# Fitting a nanobody to a CENP-V/GFA domain

The surface this nanobody covers is a patchwork of loops and strands, where greasy side chains lie among arginines and acidic residues. It belongs to a CENP-V/GFA domain-containing protein from Actinomycetota. Every structure and outcome here is a computer prediction, with binding judged from a modelled interface and never measured.

Target: MNNGKTSNQTVNSQVTGSCACGNIRFRIKGELRDVVNCHCDPCRHWTGHFMAGTSTQIENFFFESDSTLTWWNRTEEVKYGFCSNCGSSLFWEDRGRDKTRAITAGALDPPTGLKTVLNIFSNSVSDYHQLDERIDATSDDLPADQKADRSA

Starting nanobody: QVQLVESGGGSVQAGGSLRLSCAASGVTGFIVNVGWFRQAPGKQREFVAAIDNLWFDTYYADSVKGRFTITRDNAKNTMYLQMDSLKPEDTAVYYCNAVRAIRGSGEEHYWGQGTQVTVSS

The two are predicted to dock like this:
């Protein structure tokens, strides 16, 4: 099923991306999810605003170079990937989701064919920031946690 | 307005297979989750399987793990449930479900009309 919008995941068969200095470069050969903004406290501090994220299956993700790629383990389960040379925030990974990679949307080379479709942890948005009311939002709960408790 | 239409139900002998389809139209907003539920006569509707549009994770009820597979085809705006090694206890009406997140941690659920699956021993 489509990500709630008319399809925009396949403007081209490949989307490319990089960190700011170019030491990390990559390509996606397959589906990218439309952009979800994570406003949780760790993502806000790590990125300096919020994490605008897309995701893809690991099998569709290919590094062209990754010599400066560095991981910070925020918890036993969650790690952030960044460039050690330029500091660019690039990836988010959950140990329990080893088949997907979340990518900061700003690292992608336009055109991406993506659009912003959801804000999560919307109660953690900083006081200087007004969200676009036309975009759906969830409070502090992650959607994955709520899916396991699906009463009909 | 989101509308979901199931198809592919029918009768099959135990051990057999069926593939259910769910076609979506009128999709607005971001659908965070799509999935399948089922309801046998006289029982409450129960969760079967779901696919997460945030992380592409799949989830299965314990009773169907290893036998059922949920997939989706974005080009056709369609979701599938492949049901293998069917058992009489899988007999139920199967419903397609889509979930849209709304402000304040609310969820908006959309349901199809249901398709009957009957598994004879």
């Amino acid at each position: 099923m489509n990500n709630g919008k008319t399809s925009n995941q396949t403007v081209n068969s490949q989307v490319t991306g990089s960190c700011a200095c170019g030491n990390i470069r990559f390509r996606i050969k397959g589906e990218l999810r439309d952009v979800v903004n994570c406003h949780c406290d760790p993502c806000r501090h790590w990125t300096g605003h919020f994490m605008a994220g897309t995701s893809t299956q690991i099998e569709n993700f290919f590094f062209e170079s990754d010599s400066t790629l560095t991981w910070w383990n925020r918890t036993e389960e969650v790690k952030y990937g960044f460039c050690s040379n330029c500091g660019s925030s690039l990836f988010w990974e959950d140990r329990g989701r080893d088949k997907t990679r979340a990518i900061t949307a700003g690292a992608l080379d336009p055109p991406t064919g993506l659009k912003t479709v959801l804000n999560i942890f919307s109660n953690s948005v900083s006081d200087y920031h007004q969200l676009d009311e036309r975009i759906d939002a969830t409070s502090d709960d992650l959607p994955a946690d709520q899916k396991a408790d699906r009463s009909a | 307005q989101v509308q979901l239409v199931e198809s592919g139900g029918g009768s099959v002998q135990a051990g057999g297979s069926l593939r259910l389809s769910c076609a979506a139209s009128g999709v607005t907003g971001f659908i965070v989750n799509v999935g399948w539920f089922r309801q046998a006569p006289g029982k409450q509707r129960e969760f079967v399987a779901a696919i997460d549009n945030l992380w592409f994770d799949t989830y299965y009820a314990d009773s169907v793990k290893g036998r059922f597979t949920i997939t989706r085809d974005n080009a056709k705006n369609t979701m599938y449930l492949q049901m293998d090694s069917l058992k009489p206890e899988d007999t139920a009406v199967y419903y397609c479900n889509a979930v849209r997140a709304i402000r304040g941690s609310g969820e908006e659920h959309y349901w199809g009309q249901g398709t009957q699956v009957t598994v004879s021993s």

Numbering runs sequentially along each chain, without an antibody scheme. Each mutant is built on and compared with the template, the best design so far.

## CDR2 and the middle of CDR3

What happens with D57P and G104M?

Result: The mutant scores far below the template and has no reliable pose. Proline cannot keep the salt bridge from CDR2's Asp57 to the target's Arg97, while methionine adds bulk where CDR3's Gly104 grazes Ala137 and Ser139. Either could be responsible.

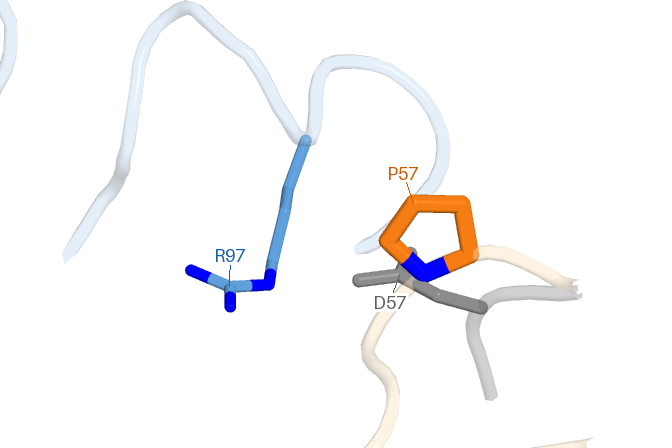
D57P overlaid on the earlier pose near Arg97, with the old side chain gray, the new one orange and target residues blue. These views use one predicted model apiece and draw its polar contacts as dashes; the discussion ignores those that don't recur across predictions.

How do L54E and G104I fare?

Result: A much weaker binder is expected, with no clear placement. CDR2's Leu54 rests against the target's Arg33 and Val36, and a charge may suit this partly greasy spot poorly. Gly104 also gains bulk again, so the cause is ambiguous.

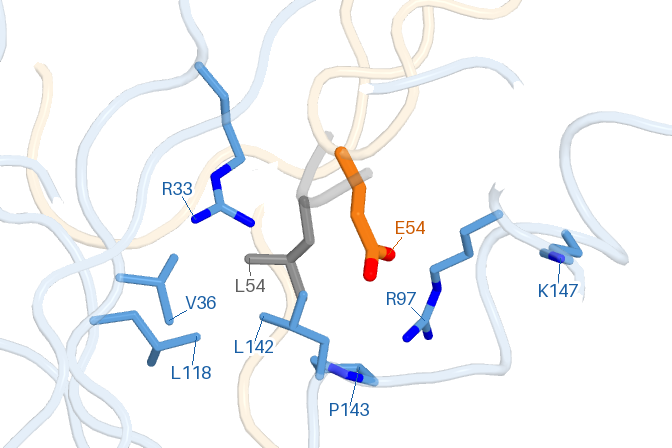
L54E among target residues including Arg33, Val36 and Leu118.

What about L54I alone?

Result: This mutant scores above the template and replaces it. The pose shifts: Ile54 keeps the backbone hydrogen bond to the target's Arg33, loses the one to Ser55, and now packs against Leu118 and Leu142. The branched side chain seems to suit those leucines. CDR3 also picks up hydrogen bonds to the target backbone at Glu133 and Ala144.

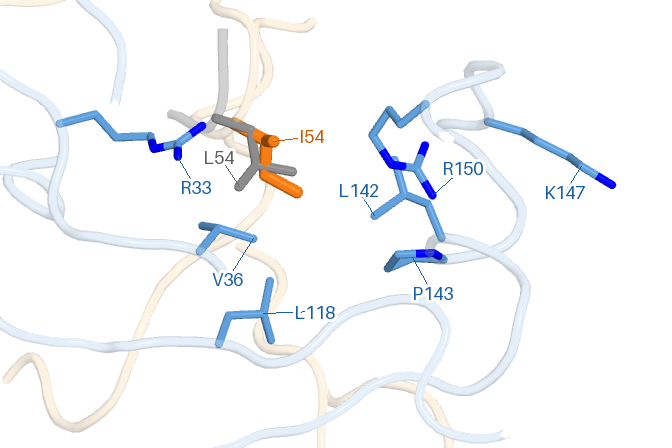
L54I with the target's Arg33, Leu118 and Leu142.

## Across the three binding loops

What do I31V and D52K do?

Result: The score falls far below the template's, and the pose becomes uncertain. CDR1's Ile31 bonds to the target's Asn3 through its backbone, which valine could also do. CDR2's Asp52 only brushes Gln146, so the contacts explain little, though lysine there does reverse a charge.

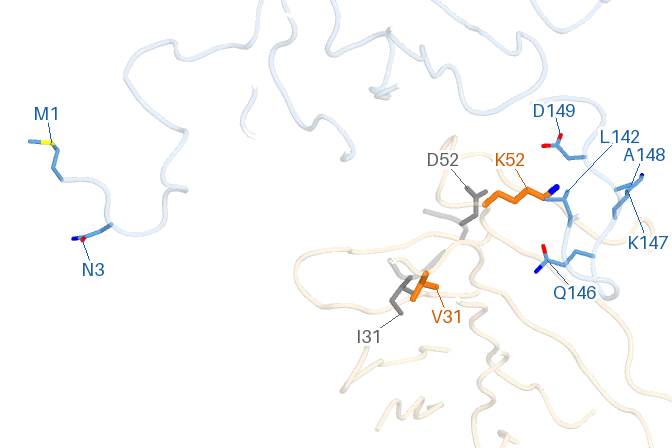
D52K and I31V, with target residues including Asn3, Gln146 and Lys147.

How does CDR3 respond to V99P and R100Y?

Result: Predicted binding is much weaker, with no dependable pose. Tyrosine gives up Arg100's salt bridge to the target's Asp136. Proline may also constrain the loop where Val99 skims the target's Pro143.

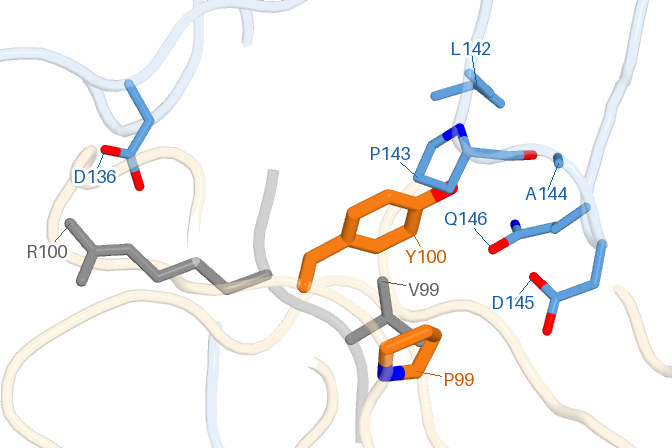
R100Y and V99P overlaid on the earlier pose near the target's Asp136 and Pro143.

And W55V with R100N?

Result: This pair scores far below the template, leaving the complex unresolved. The bridge to Asp136 is again removed, and valine offers much less surface than CDR2's Trp55, which lies against the target's Trp92 and Arg97. Both losses plausibly matter.

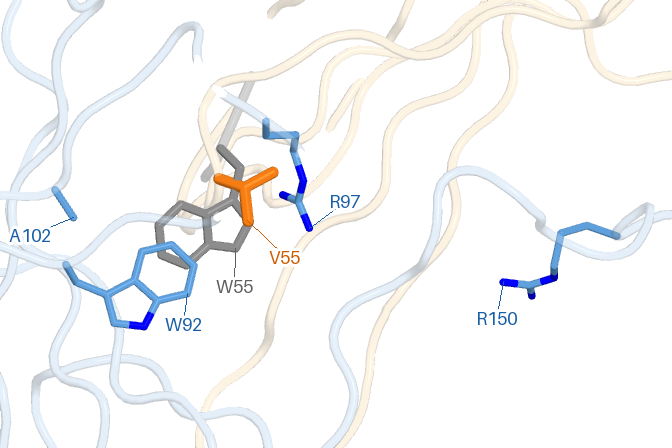
W55V beside the target's Trp92 and Arg97.

What comes of I31R, V34I and A101G?

Result: The mutant is expected to be a far weaker binder and finds no convincing pose. In CDR1, Ile31 has its backbone bond to the target's Asn3 and Val34 has no lasting contact. CDR3's Ala101 lightly touches Leu118, Asp136 and Thr138. These sparse contacts do not account for the drop.

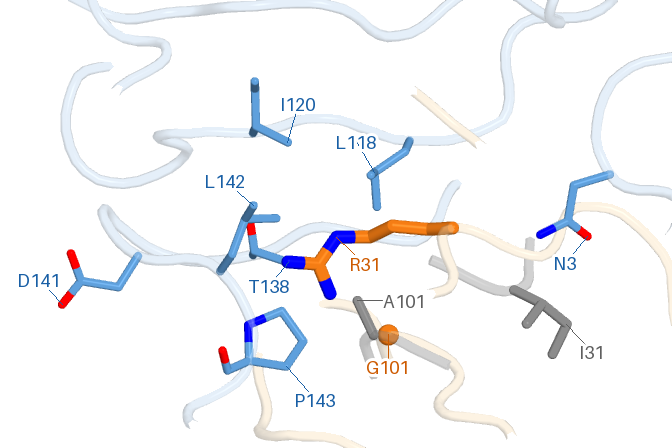
I31R and A101G overlaid on the earlier pose near the target's Asn3, Leu118 and Thr138.

## The aromatic positions of CDR1 and CDR2

What follows from F30H, N53H and F56I?

Result: They score far below the template, without a trustworthy pose. CDR1's Phe30 covers the target's Asn3, Val117 and Leu118, a largely greasy patch that may suit polar histidine less. In CDR2, Phe56 loses the ring that leans on Arg33, and Asn53, barely in contact, grows larger. No single edit can be blamed.

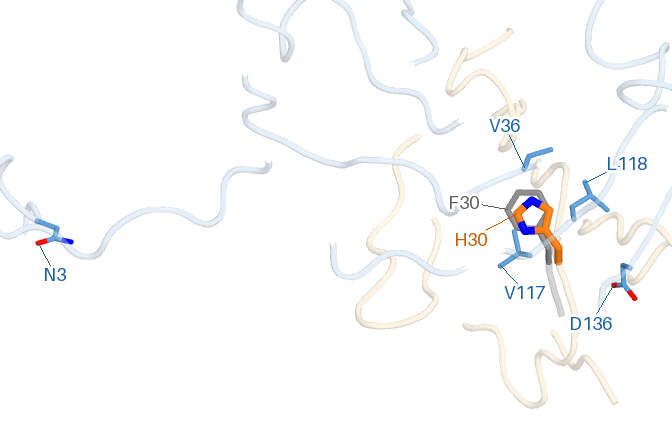
F30H near the target's Asn3, Val117 and Leu118.

How do F56W and A101S compare?

Result: A stronger binder is expected, and this mutant becomes the template. Where Phe56 meets only the target's Arg33, the broader tryptophan also reaches Glu31, Ser55, Thr56 and Gln57. Ser101 turns a glancing contact into a hydrogen bond to the backbone of Ala137. Either gain, or both, could explain the rise.

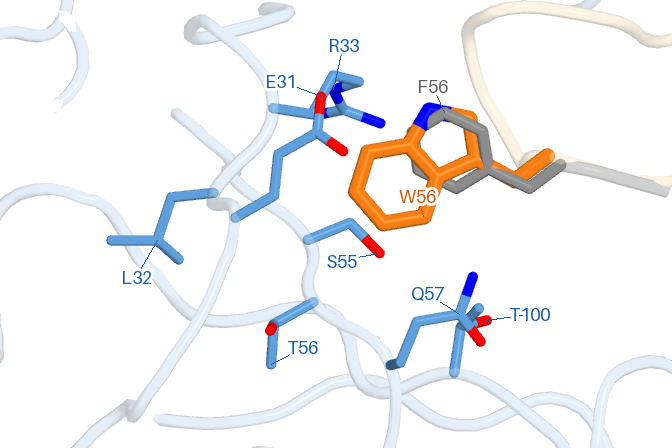
F56W with the target's Glu31, Arg33, Ser55, Thr56 and Gln57.

What is the effect of N33F with W55Y?

Result: The pair scores above the template and is carried forward. CDR1's Asn33 hydrogen-bonds to the target's Gln146; phenylalanine trades that bond for packing across Leu142, Pro143, Gln146 and Arg150. Tyr55 retains tryptophan's contacts with Trp92, Arg97, Asp141 and Leu142, and adds a hydrogen bond to Asp141. Both look useful, though neither is tested alone.

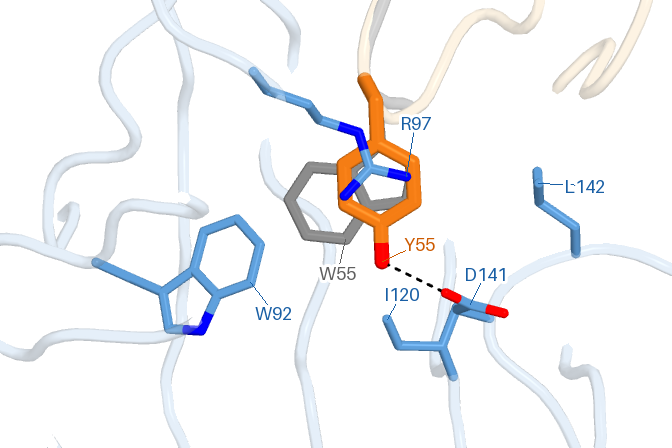
W55Y among the target's Trp92, Arg97, Asp141 and Leu142.

Where do F30I and I54E lead?

Result: The mutant lands far below the template, with its placement in doubt. Isoleucine at binder position 30 is still greasy but lacks the ring that covers the target's Val117 and Leu118. Glu54 would bring a charge up against Leu118 and Leu142, probably an unwelcome neighbor for both.

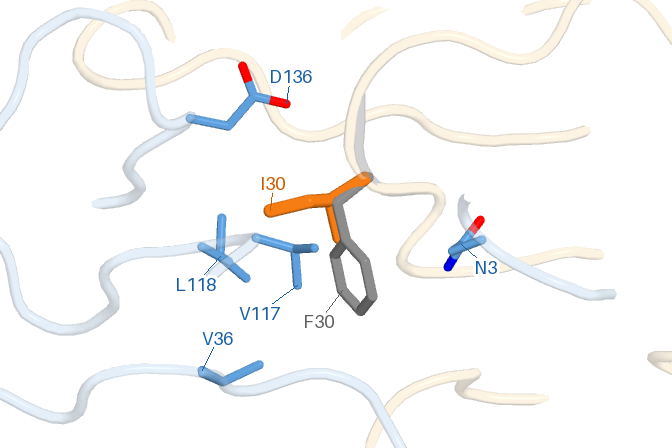
F30I overlaid on the earlier pose near the target's Val117 and Leu118.

## Along the target's C-terminal stretch

What do F33R and R103G change?

Result: The score is about level, and the template stays. Arg33 on the binder swaps most of phenylalanine's packing for a salt bridge to the target's Asp145, still touching Gln146. CDR3's position 103 leaves Glu133 and bonds backbone to backbone with Ala137, while Gly104 bonds to Thr138 and Ser139. Gains and losses may cancel.

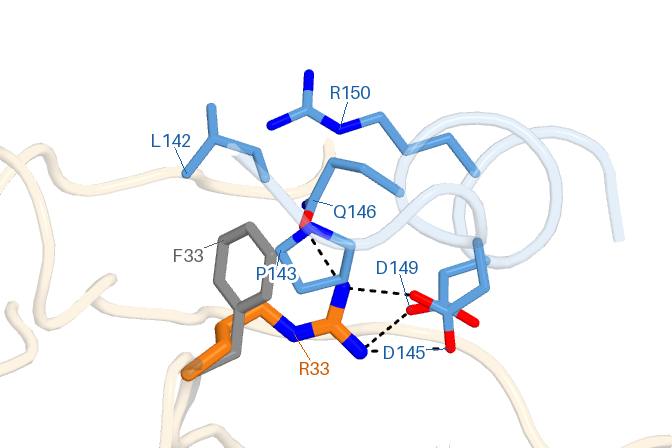
F33R with target residues including Leu142, Asp145 and Gln146.

What about V34M, R103N and G106E?

Result: This mutant is expected to be a stronger binder and takes over as the template. Asn103 also leaves the target's Glu133 for a backbone bond with Ala137, joined by the binder's Ile102 and Gly104. Met34 loses valine's contact with the target's Met1, and position 106 makes no steady contact before or after. Closer backbone pairing is a plausible cause, but no edit is isolated.

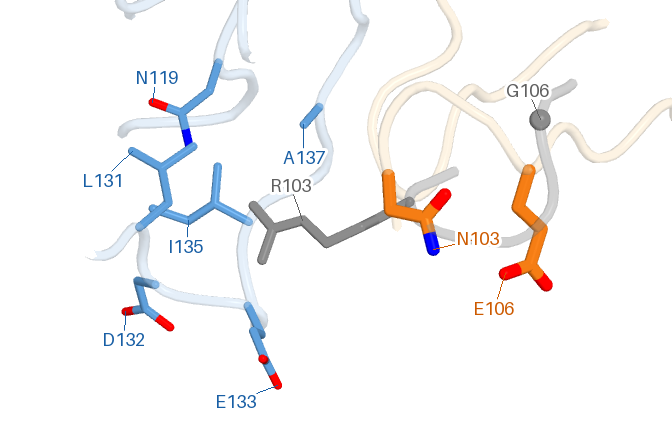
R103N and G106E, with target residues including Glu133 and Ala137.

How do N53G and E107K play out?

Result: Together they score above the template, and both are kept. CDR3's Glu107 sits near the target's Asp145, like charge against like. Lysine forms a salt bridge there and packs against Pro143 and Gln146. Binder position 53 just grazes Arg33 either way, so the charge reversal is the likelier, though unproven, explanation.

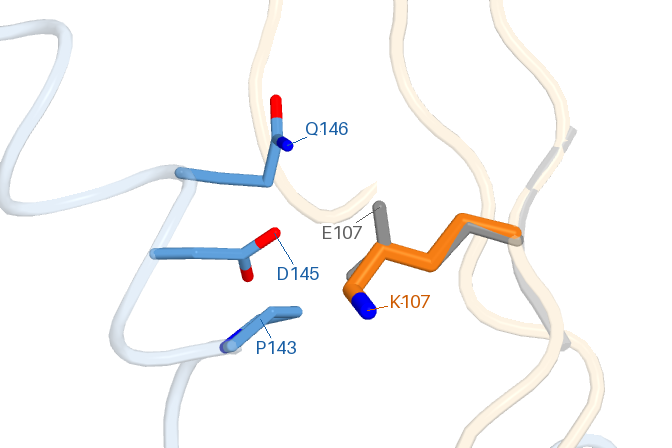
E107K beside the target's Pro143, Asp145 and Gln146.

## Around Leu142 and Leu118

What does D52E do by itself?

Result: It scores below the template. Both aspartate and glutamate at this CDR2 position rest against the target's Leu142, so the contacts leave the drop unexplained. The longer side chain may simply fit less well.

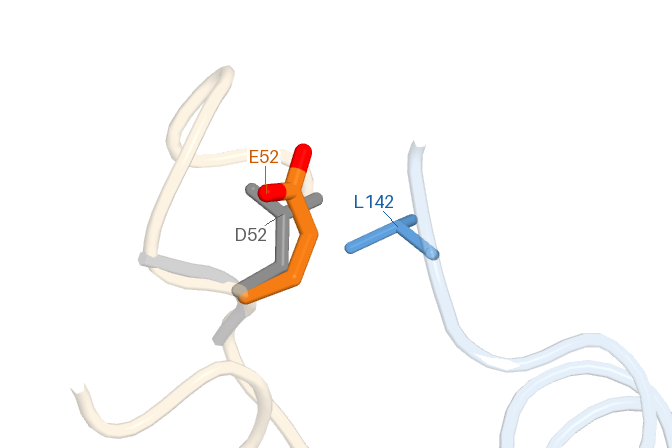
D52E next to the target's Leu142.

And G29S with F30R?

Result: A far weaker binder is expected, with no settled pose. Arginine puts a charge where the binder's Phe30 packs on the target's Val117 and Leu118. Serine adds a side chain where Gly29 brushes Asp136, which could also contribute.

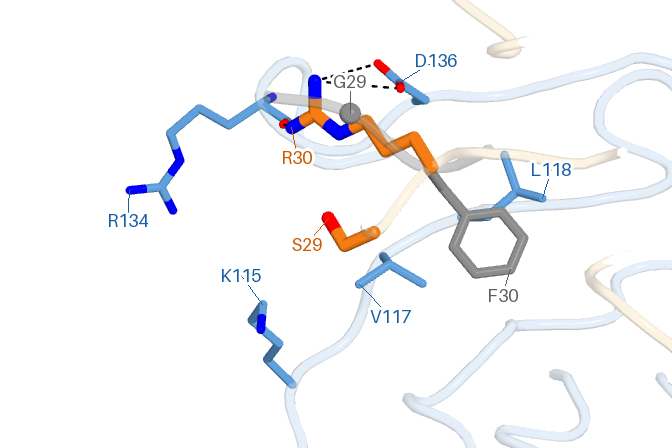
F30R and G29S near the target's Val117, Leu118 and Asp136.

## What this surface asks of a binder

The best design is the template that emerges from N53G and E107K, also carrying N33F, V34M, L54I, W55Y, F56W, A101S, R103N and G106E. It scores far above the starting nanobody, and its interface is predicted with confidence.

Final sequence: QVQLVESGGGSVQAGGSLRLSCAASGVTGFIVFMGWFRQAPGKQREFVAAIDGIYWDTYYADSVKGRFTITRDNAKNTMYLQMDSLKPEDTAVYYCNAVRSINGSEKEHYWGQGTQVTVSS

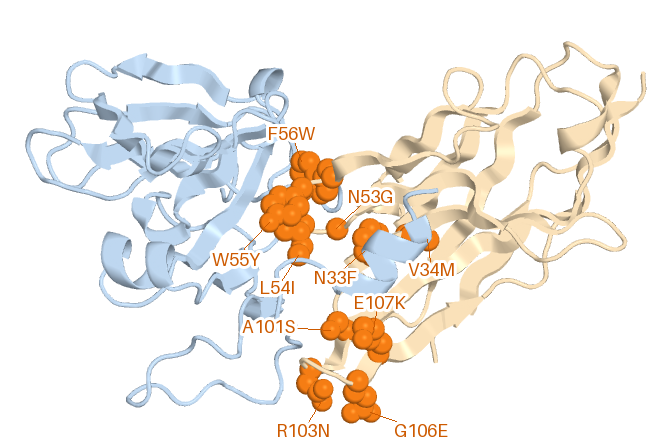
The final complex, with the target pale blue, the binder pale orange and side chains that differ from the start as orange spheres.

The predictions favor a greasy center, with the binder's Phe30 on the target's Val117 and Leu118, and Ile54 against Leu118 and Leu142. Broad rings surround it: Tyr55 by Trp92 and Asp141, Trp56 across Glu31, Arg33, Thr56 and Gln57, and Phe33 against Leu142 and the helix bearing Gln146 and Arg150. Arginine may also serve at binder position 33.

They also favor matched charges, pairing the binder's Asp57 with Arg97, Arg72 with Glu31, Arg100 with Asp136 and Lys107 with Asp145. Binder residues 101 to 103 hydrogen-bond to the target's Ala137, with serine at 101 and a shorter residue than arginine at 103.

On the binder, the predictions argue against lengthening Asp52. Less certainly, since these edits come only in combination, they argue against replacing Phe30, charging position 54, removing the rings at 55 and 56, enlarging Gly104, or breaking the salt bridges of Asp57 and Arg100.